Mutating a minibinder against an F-box associated domain

The surface this binder covers is a patch of beta strands, with aromatic and aliphatic side chains among a few charged ones, bordered by loops carrying valines, glycines and aspartates. It belongs to an F-box associated domain-containing protein from Solanoideae.

Target sequence: MSFKLMLWNPCTGKYKEFQDSYVQSVGGCYIRYGLGYDVVNDDFKVVKIFSFAIDKVKYENVVNIYSLRGDSWKIGEGFVSGYMNAQSGVFVNGFLHWEVSDCRGSGDCSEIMTLDLATETYGVMGLPNCEKGNVSWGLSVVGGNLVACCNY

Starting binder, 71 residues: SKKKFEQIPIDDGTLNVLIYENEDGNLRASVPIEYKSGESAYHSVPAIEKDNTYYATITDRGKTIPIEVKA

Here is the predicted structure of the unmutated complex.
Amino acid sequence: MSFKLMLWNPCTGKYKEFQDSYVQSVGGCYIRYGLGYDVVNDDFKVVKIFSFAIDKVKYENVVNIYSLRGDSWKIGEGFVSGYMNAQSGVFVNGFLHWEVSDCRGSGDCSEIMTLDLATETYGVMGLPNCEKGNVSWGLSVVGGNLVACCNY
Amino acid sequence: SKKKFEQIPIDDGTLNVLIYENEDGNLRASVPIEYKSGESAYHSVPAIEKDNTYYATITDRGKTIPIEVKA
């Protein structure tokens, strides 16, 4: 079974299809995505991350960035992290956000990896302290703000 | 640790080759393949380094494909 990645503007009906058939979590590599807008360069960007397992807890994340303005992919700087939980990054104010964890099944080892779409550089944000026993975090956007939900 | 990543086009798709050193100090190639058909495959094989080049070999759909990635 294959699938296609598509950028779609429902207001205009315009779309862009990609040949993206890779299945997540196959044999030690999984794929994560993000979509956002680079206001500095006036460019919509799709981020496709190949996360390769390199040991029990760490992943080498190879980042491939599509520029709509340039209609092209490029390989950006990579990074090492824990397991990237969500399939899609959460876009807020020029940054994509993913929860990463060094100990899957526990929210105590989690951080937020960020990607600045204008500079294509990475950062790390901490998560608030949660009540003991949370098992994961959920990220979303509410009213233009990043929201982190603590699951028990 | 990561040594090199390279995308290598083939007639019917792309090899997405990661060369890395595992916990035991052995070089490996991790190779997800994206076919133009929309299908995919994954190979994990040993790698070697000689003269600033990483070498590995995969067998894909019955064909042997040599991989060379400059360090």
């Amino acid at each position: 079974m294959s699938f296609k990645l598509m950028l779609w503007n429902p207001c205009t009906g315009k779309y862009k299809e990609f040949q993206d058939s890779y299945v997540q979590s196959v044999g030690g590599c999984y794929i994560r995505y993000g979509l956002g807008y680079d206001v500095v360069n006036d460019d919509f960007k799709v981020v496709k991350i190949f996360s390769f397992a390199i040991d029990k807890v760490k992943y080498e994340n190879v980042v491939n960035i599509y520029s709509l303005r340039g209609d092209s992919w490029k390989i950006g700087e990579g990074f090492v992290s824990g397991y990237m939980n969500a399939q899609s990054g959460v876009f807020v104010n020029g940054f994509l956000h993913w929860e990463v964890s060094d100990c899957r099944g526990s929210g105590d080892c989690s951080e937020i990896m960020t990607l600045d779409l204008a500079t294509e550089t990475y950062g790390v944000m901490g998560l608030p302290n949660c009540e003991k026993g949370n098992v994961s975090w959920g990220l979303s956007v509410v009213g233009g703000n990043l929201v982190a939900c603590c699951n028990y | 640790s990561k040594k090199k990543f390279e995308q290598i086009p083939i007639d019917d798709g792309t090899l997405n080759v990661l060369i890395y050193e595992n916990e035991d100090g052995n070089l490996r190639a991790s190779v997800p393949i994206e076919y133009k058909s929309g299908e995919s495959a994954y190979h994990s094989v040993p790698a070697i380094e000689k003269d600033n080049t990483y070498y590995a070999t995969i067998t894909d759909r019955g064909k042997t494909i040599p991989i060379e990635v400059k360090a």

Every structure and outcome here is a model's prediction, and none has been checked by experiment.

At the start, the binder's Phe5, Leu18, Ser30 and Pro32 gather around the target's Phe52, while binder Tyr42 lies along the target's Val26 to Cys29. Each variant is built on the baseline, the best design so far, and compared with it. Mutations are always in the binder.

1. If we introduce Leu18Phe, Ile33Gln, Glu39Phe and Ser40Thr, does predicted binding go down? Result: Yes, it drops sharply. Leu18 lay against the target's Phe52 and Glu60, Glu39 and Ser40 only grazed the target near its Ser21, and Ile33 had no lasting contact. The variant has no reliable modelled placement, so we cannot single out a mutation.

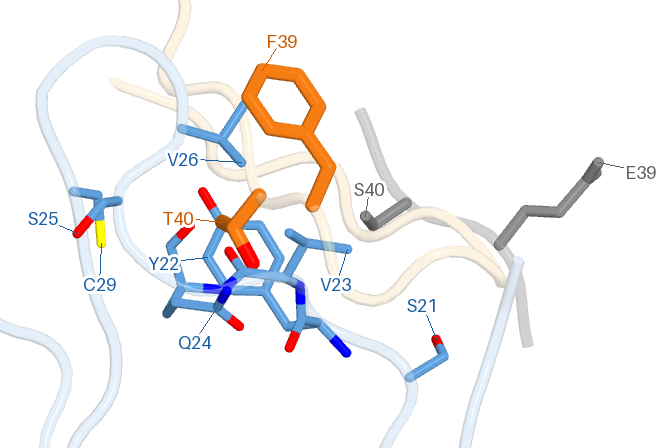
Glu39Phe and Ser40Thr laid onto the baseline pose near target Ser21 and Val23, with old side chains gray, new ones orange and target residues blue. These views use one predicted model apiece and draw its polar contacts as dashes; a bond that most other predictions lack is treated as absent in the text.

2. What happens to predicted affinity with Phe5Val, Leu18Phe, Glu34Leu and Ala41His? Result: It falls steeply, and the binding geometry becomes uncertain. Phe5 covered the target's Phe52, Val62 and Ile75, a span valine may be too short for. Leucine cannot keep Glu34's salt bridge to target Lys48. Either loss could matter, as could the changes at Leu18 and at Ala41, which had no regular contact.

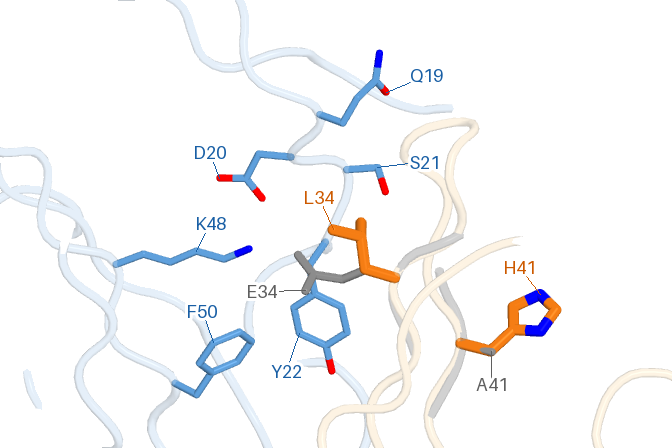
Glu34Leu and Ala41His laid onto the baseline pose beside target Asp20, Lys48 and Phe50.

3. Is the set Phe5Trp, Leu18Phe, Glu23Ala and Lys36Asn a predicted upgrade? Result: No, a large downgrade, with no dependable pose. Enlarging two neighbours of target Phe52 may crowd it. Any relief from removing Glu23's charge near target Asp55 is hidden, and Lys36 only brushed target Gln19. All three variants so far share Leu18Phe, but none isolates it.

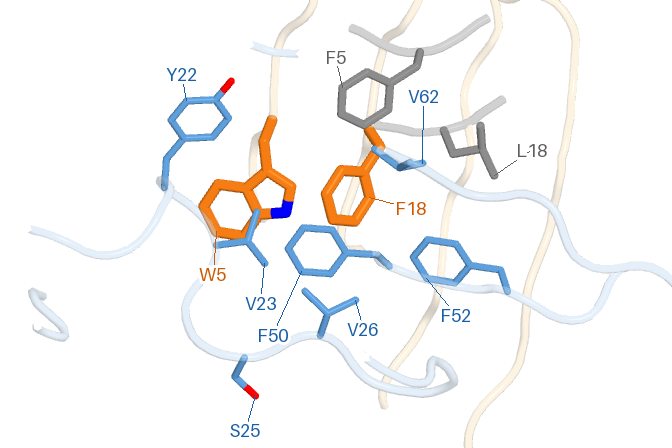
Leu18Phe and Phe5Trp with target Phe50, Phe52 and Val62.

4. Could you tell me whether Ser40Ala is expected to hurt the interaction? Result: Yes, it likely hurts a great deal. Ser40 made only glancing contact with the target's Ser21 and Val23, yet without its hydroxyl the binder finds no convincing placement. The contacts do not explain so large an effect.

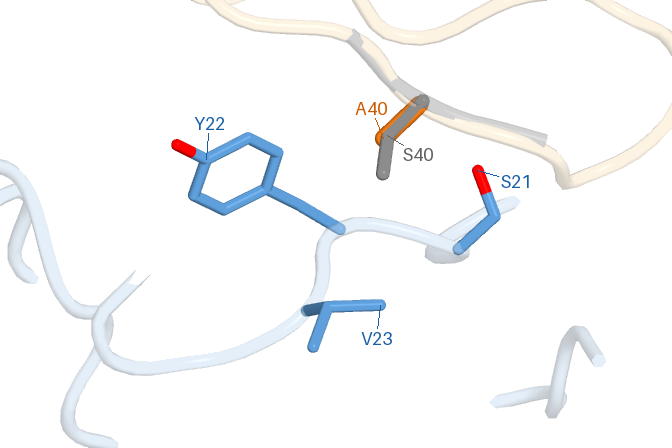
Ser40Ala laid onto the baseline pose near target Ser21, Tyr22 and Val23.

5. So if we introduce Lys2Glu, does modelled binding go down? Result: Yes, it drops. Lys2, in a loop at the start of the binder, rested against target Glu60. No trustworthy pose emerges for the variant, but replacing a positive charge with a negative one beside a glutamate plausibly brings repulsion.

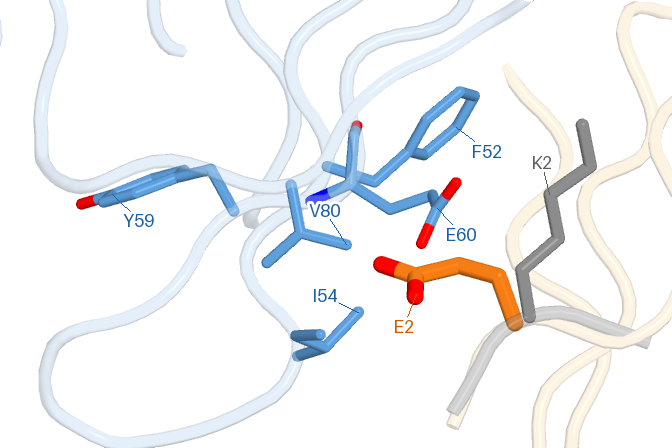
Lys2Glu laid onto the baseline pose near target Glu60.

6. What happens to predicted affinity when Pro32Leu is introduced? Result: It rises greatly, and this variant becomes the baseline. In the binder's third strand, Pro32 touched the target's Cys29 and Phe52; leucine keeps Cys29 and reaches Val23 and Phe50 in place of Phe52. It probably fills this hydrophobic patch better. It also supplies the backbone NH that proline lacks, which may steady the strand.

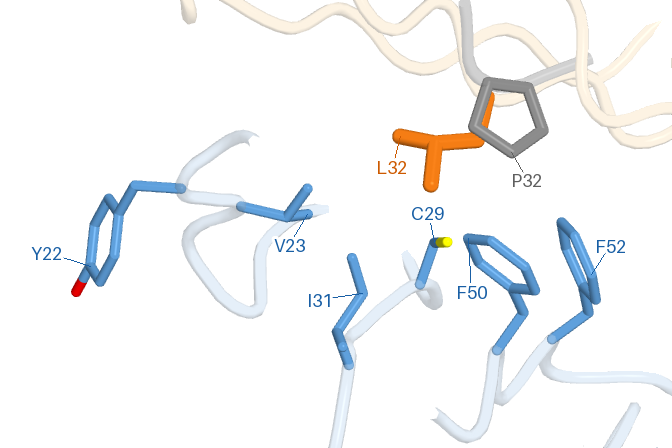
Pro32Leu among target Val23, Cys29, Phe50 and Phe52.

7. Do Lys3Val, Phe5Leu, Leu32Phe and Ile48Glu add up to a predicted upgrade? Result: No, a severe downgrade that leaves the pose unresolved. In this baseline Lys3 forms a salt bridge with target Glu60, which valine cannot make. Phe5 spans the target's Phe50, Phe52, Val62 and Ile75, where leucine offers less surface, while a ring at position 32 may be too bulky. Ile48 had no stable contact. Their shares of the loss are unknown.

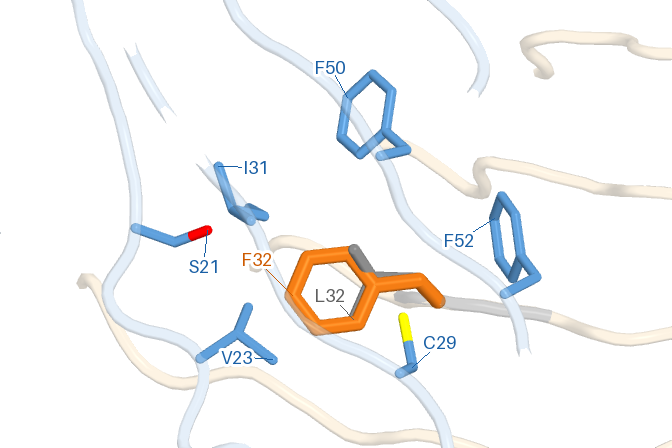
Leu32Phe laid onto the baseline pose near target Val23, Cys29 and Phe50.

8. Would you expect Gln7Asn to hurt the interaction? Result: Yes, the model says it hurts badly, and no longer places the binder with confidence. Gln7, on the first strand, just skimmed the target's Phe50, Asn64 and Ile75. Asparagine is one carbon shorter and generally less suited to strands, which may contribute, but such light contacts hardly account for the loss.

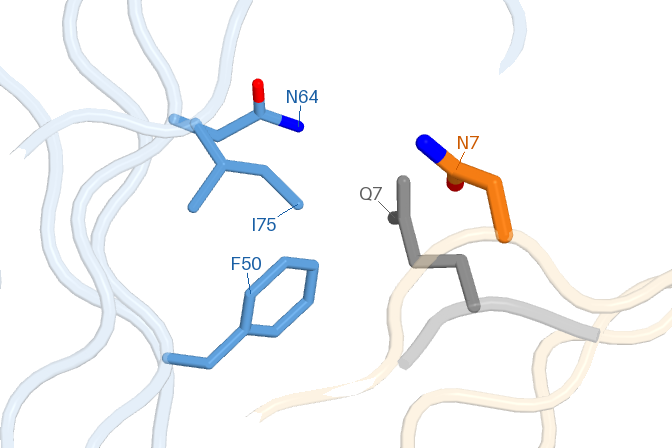
Gln7Asn laid onto the baseline pose beside target Phe50, Asn64 and Ile75.

9. If we combine Ser30Asn, Leu32Ser, Lys36Arg and Ser37Glu, does computed binding go down? Result: Yes, by a lot. Ser32 touches only target Phe52, giving up leucine's contacts with Val23, Cys29 and Phe50, and Glu37 loses a backbone hydrogen bond to target Ser2. Arg36, like the lysine, merely brushes target Gln19. Asn30 gains a hydrogen bond to the backbone of target Ala53, and binder Ser40 now meets target Val23, but these do not compensate. Lost hydrophobic packing at position 32 is a likely contributor.

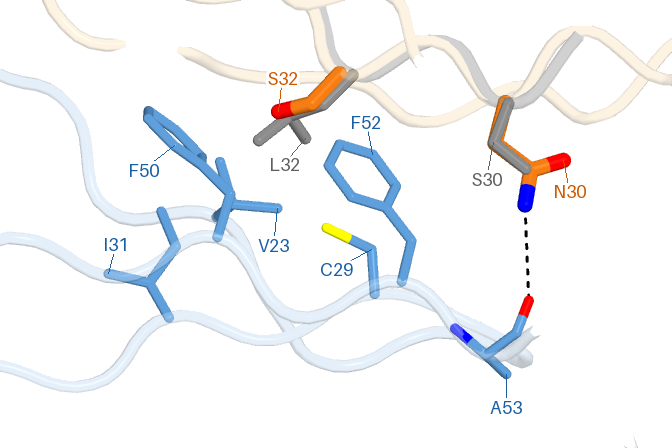
Leu32Ser and Ser30Asn with target Val23, Cys29, Phe50, Phe52 and Ala53.

10. What does Asn26Asp do to predicted affinity? Result: Affinity holds about steady, and the baseline stays. Neither residue at this third-strand position keeps any contact with the target, so the added charge presumably has little to act on.

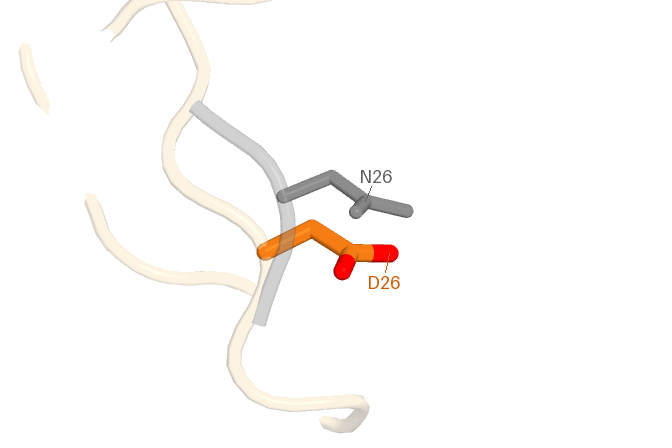
Asn26Asp, with no target residue close enough to be drawn.

11. Is Ser40Ala a predicted upgrade on the Leu32 baseline? Result: No, more of a sidegrade, and it is not kept. Ser40 here hydrogen-bonds to the backbone of target Tyr22. Alanine trades that for packing against target Val23, and binder Leu32 picks up target Phe52. The same mutation was very costly in variant 4, so its effect appears to depend on its surroundings, perhaps on how firmly position 32 is seated.

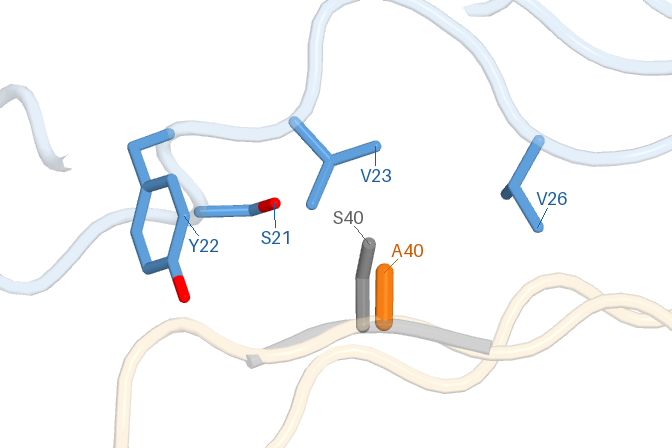
Ser40Ala near target Tyr22, Val23 and Val26.

12. Can you say whether Gln7Arg, Glu23Arg, Ser30Asn and Glu34Asp are likely to hurt the interaction? Result: Yes, they are predicted to hurt heavily, and the binder adopts a different pose. Glu34 had a salt bridge with target Lys48, a hydrogen bond to Ser21 and packing on Phe50; the shorter Asp34 instead meets the target's Asn64 and Ile75. Arg7 pairs with target Glu60, Asn30 leaves target Phe52 for the backbone of Val26, and Arg23 loses touch with target Asp55. New polar contacts need not mean a better interface, and no one mutation can be blamed for the shift.

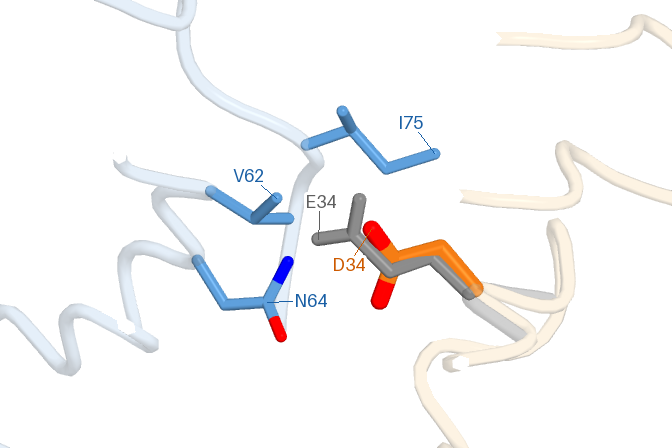
Glu34Asp near target Val62, Asn64 and Ile75, with the old binder laid onto the new pose.

13. So with Leu32Val, Lys36Phe, Ser40Ala and Thr53Ile, does predicted binding go down? Result: No, it goes up, and all four carry forward into the new baseline. Val32 contacts the target's Val26, Cys29 and Phe52, where leucine met Val23, Cys29 and Phe50. Ala40 gives up serine's hydrogen bond and settles against target Val23 and Val26. Phe36 and Ile53 make no lasting contact. The two small nonpolar residues may fit the target loop well together, and valine suits strands, but the gain belongs to the whole set.

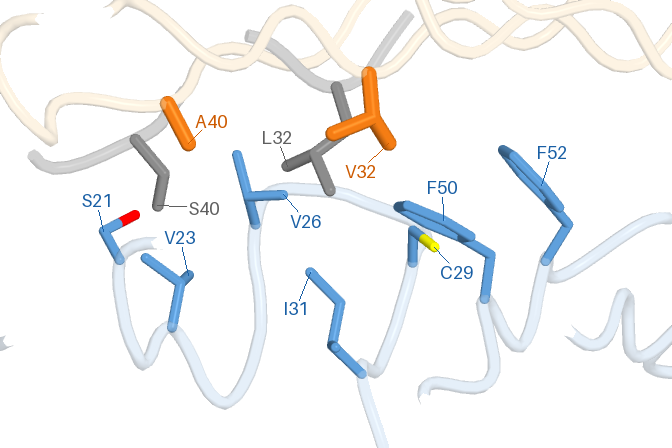
Leu32Val and Ser40Ala among target Val23, Val26, Cys29 and Phe52.

14. What happens to modelled affinity with Tyr42Phe? Result: It stays much the same, so Tyr42 remains. Both rings lie from the binder's fourth strand across the target's Val26, Gly27, Gly28 and Cys29. The hydroxyl therefore seems to add little.

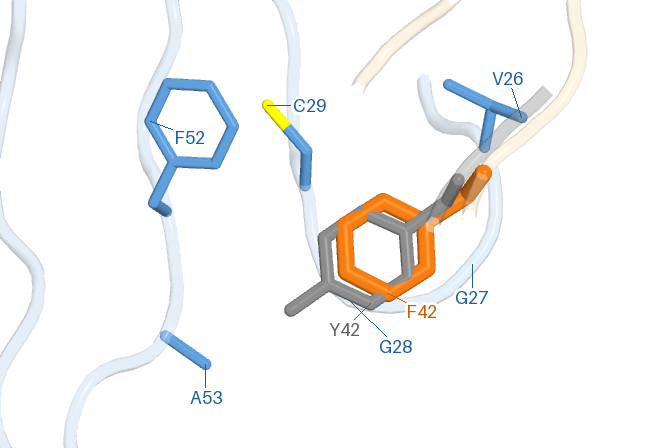
Tyr42Phe beside target Val26, Gly27, Gly28 and Cys29.

15. Is Tyr42Asn a predicted upgrade? Result: No, a major downgrade. Of the ring's four partners, asparagine keeps only target Cys29, and the binder's Val32 and Ala40 both lose target Val26. Glycines leave backbone exposed for a flat ring to rest on. Since phenylalanine serves and asparagine does not, the ring probably holds this loop against the neighbouring binder residues too.

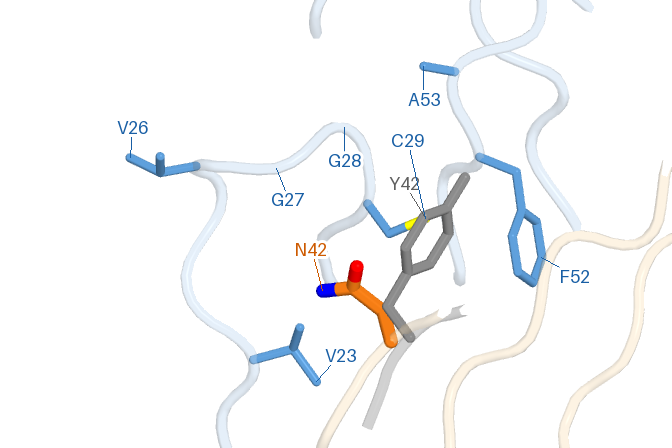
Tyr42Asn near the target stretch from Val26 to Cys29.

16. Could you tell me whether Leu18Phe alone is expected to hurt the interaction? Result: Yes, it likely does. Leu18, on the second strand, sits against the target's Phe52 and Phe79. Phenylalanine keeps Phe52 but exchanges Phe79 for Ile54 and Glu60, while binder Ala40 loses target Val23. The larger ring may nudge the binder out of its fit, which is consistent with variants 1 to 3 without proving it caused those losses.

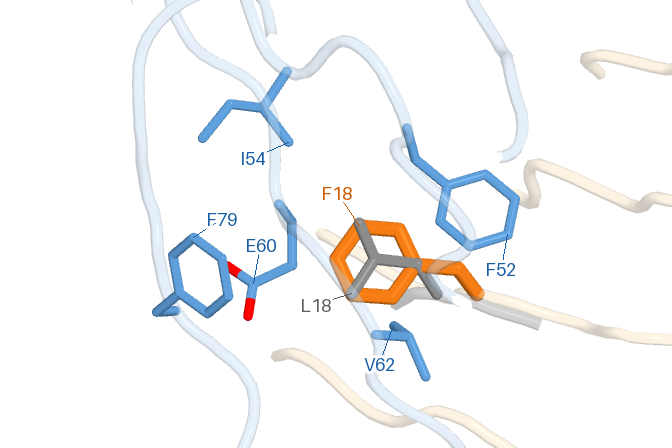
Leu18Phe among target Phe52, Ile54, Glu60 and Phe79.

The best design overall is variant 13, which differs from the start by Pro32Val, Lys36Phe, Ser40Ala and Thr53Ile. It is predicted to bind far better than the starting binder, with a confidently modelled interface.

Final binder: SKKKFEQIPIDDGTLNVLIYENEDGNLRASVVIEYFSGEAAYHSVPAIEKDNIYYATITDRGKTIPIEVKA

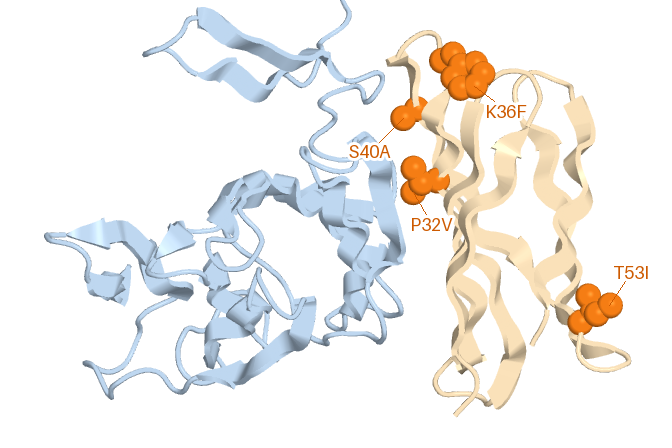
The whole final complex, with the target pale blue, the binder pale orange and side chains that differ from the start as orange spheres.

What, then, does this target want? The predictions favor well-sized hydrophobic side chains around its Phe52 and neighbouring loop. The clearest cases in the binder are leucine or valine rather than proline at position 32, an aromatic ring at 42 over the target's glycines, and leucine rather than phenylalanine at 18. Position 40 accepts serine or alanine once 32 is leucine, and alanine accompanies valine in the best design. Phe5 covers a broad nonpolar patch and looks worth keeping, though it was only changed alongside other residues.

Around that core, the predictions favor keeping Gln7 and, on less direct evidence, the salt bridges from binder Lys3 to target Glu60 and from binder Glu34 to target Lys48. They argue against an acidic residue at binder position 2, asparagine at 7 or 42 and, more tentatively, serine or phenylalanine at 32.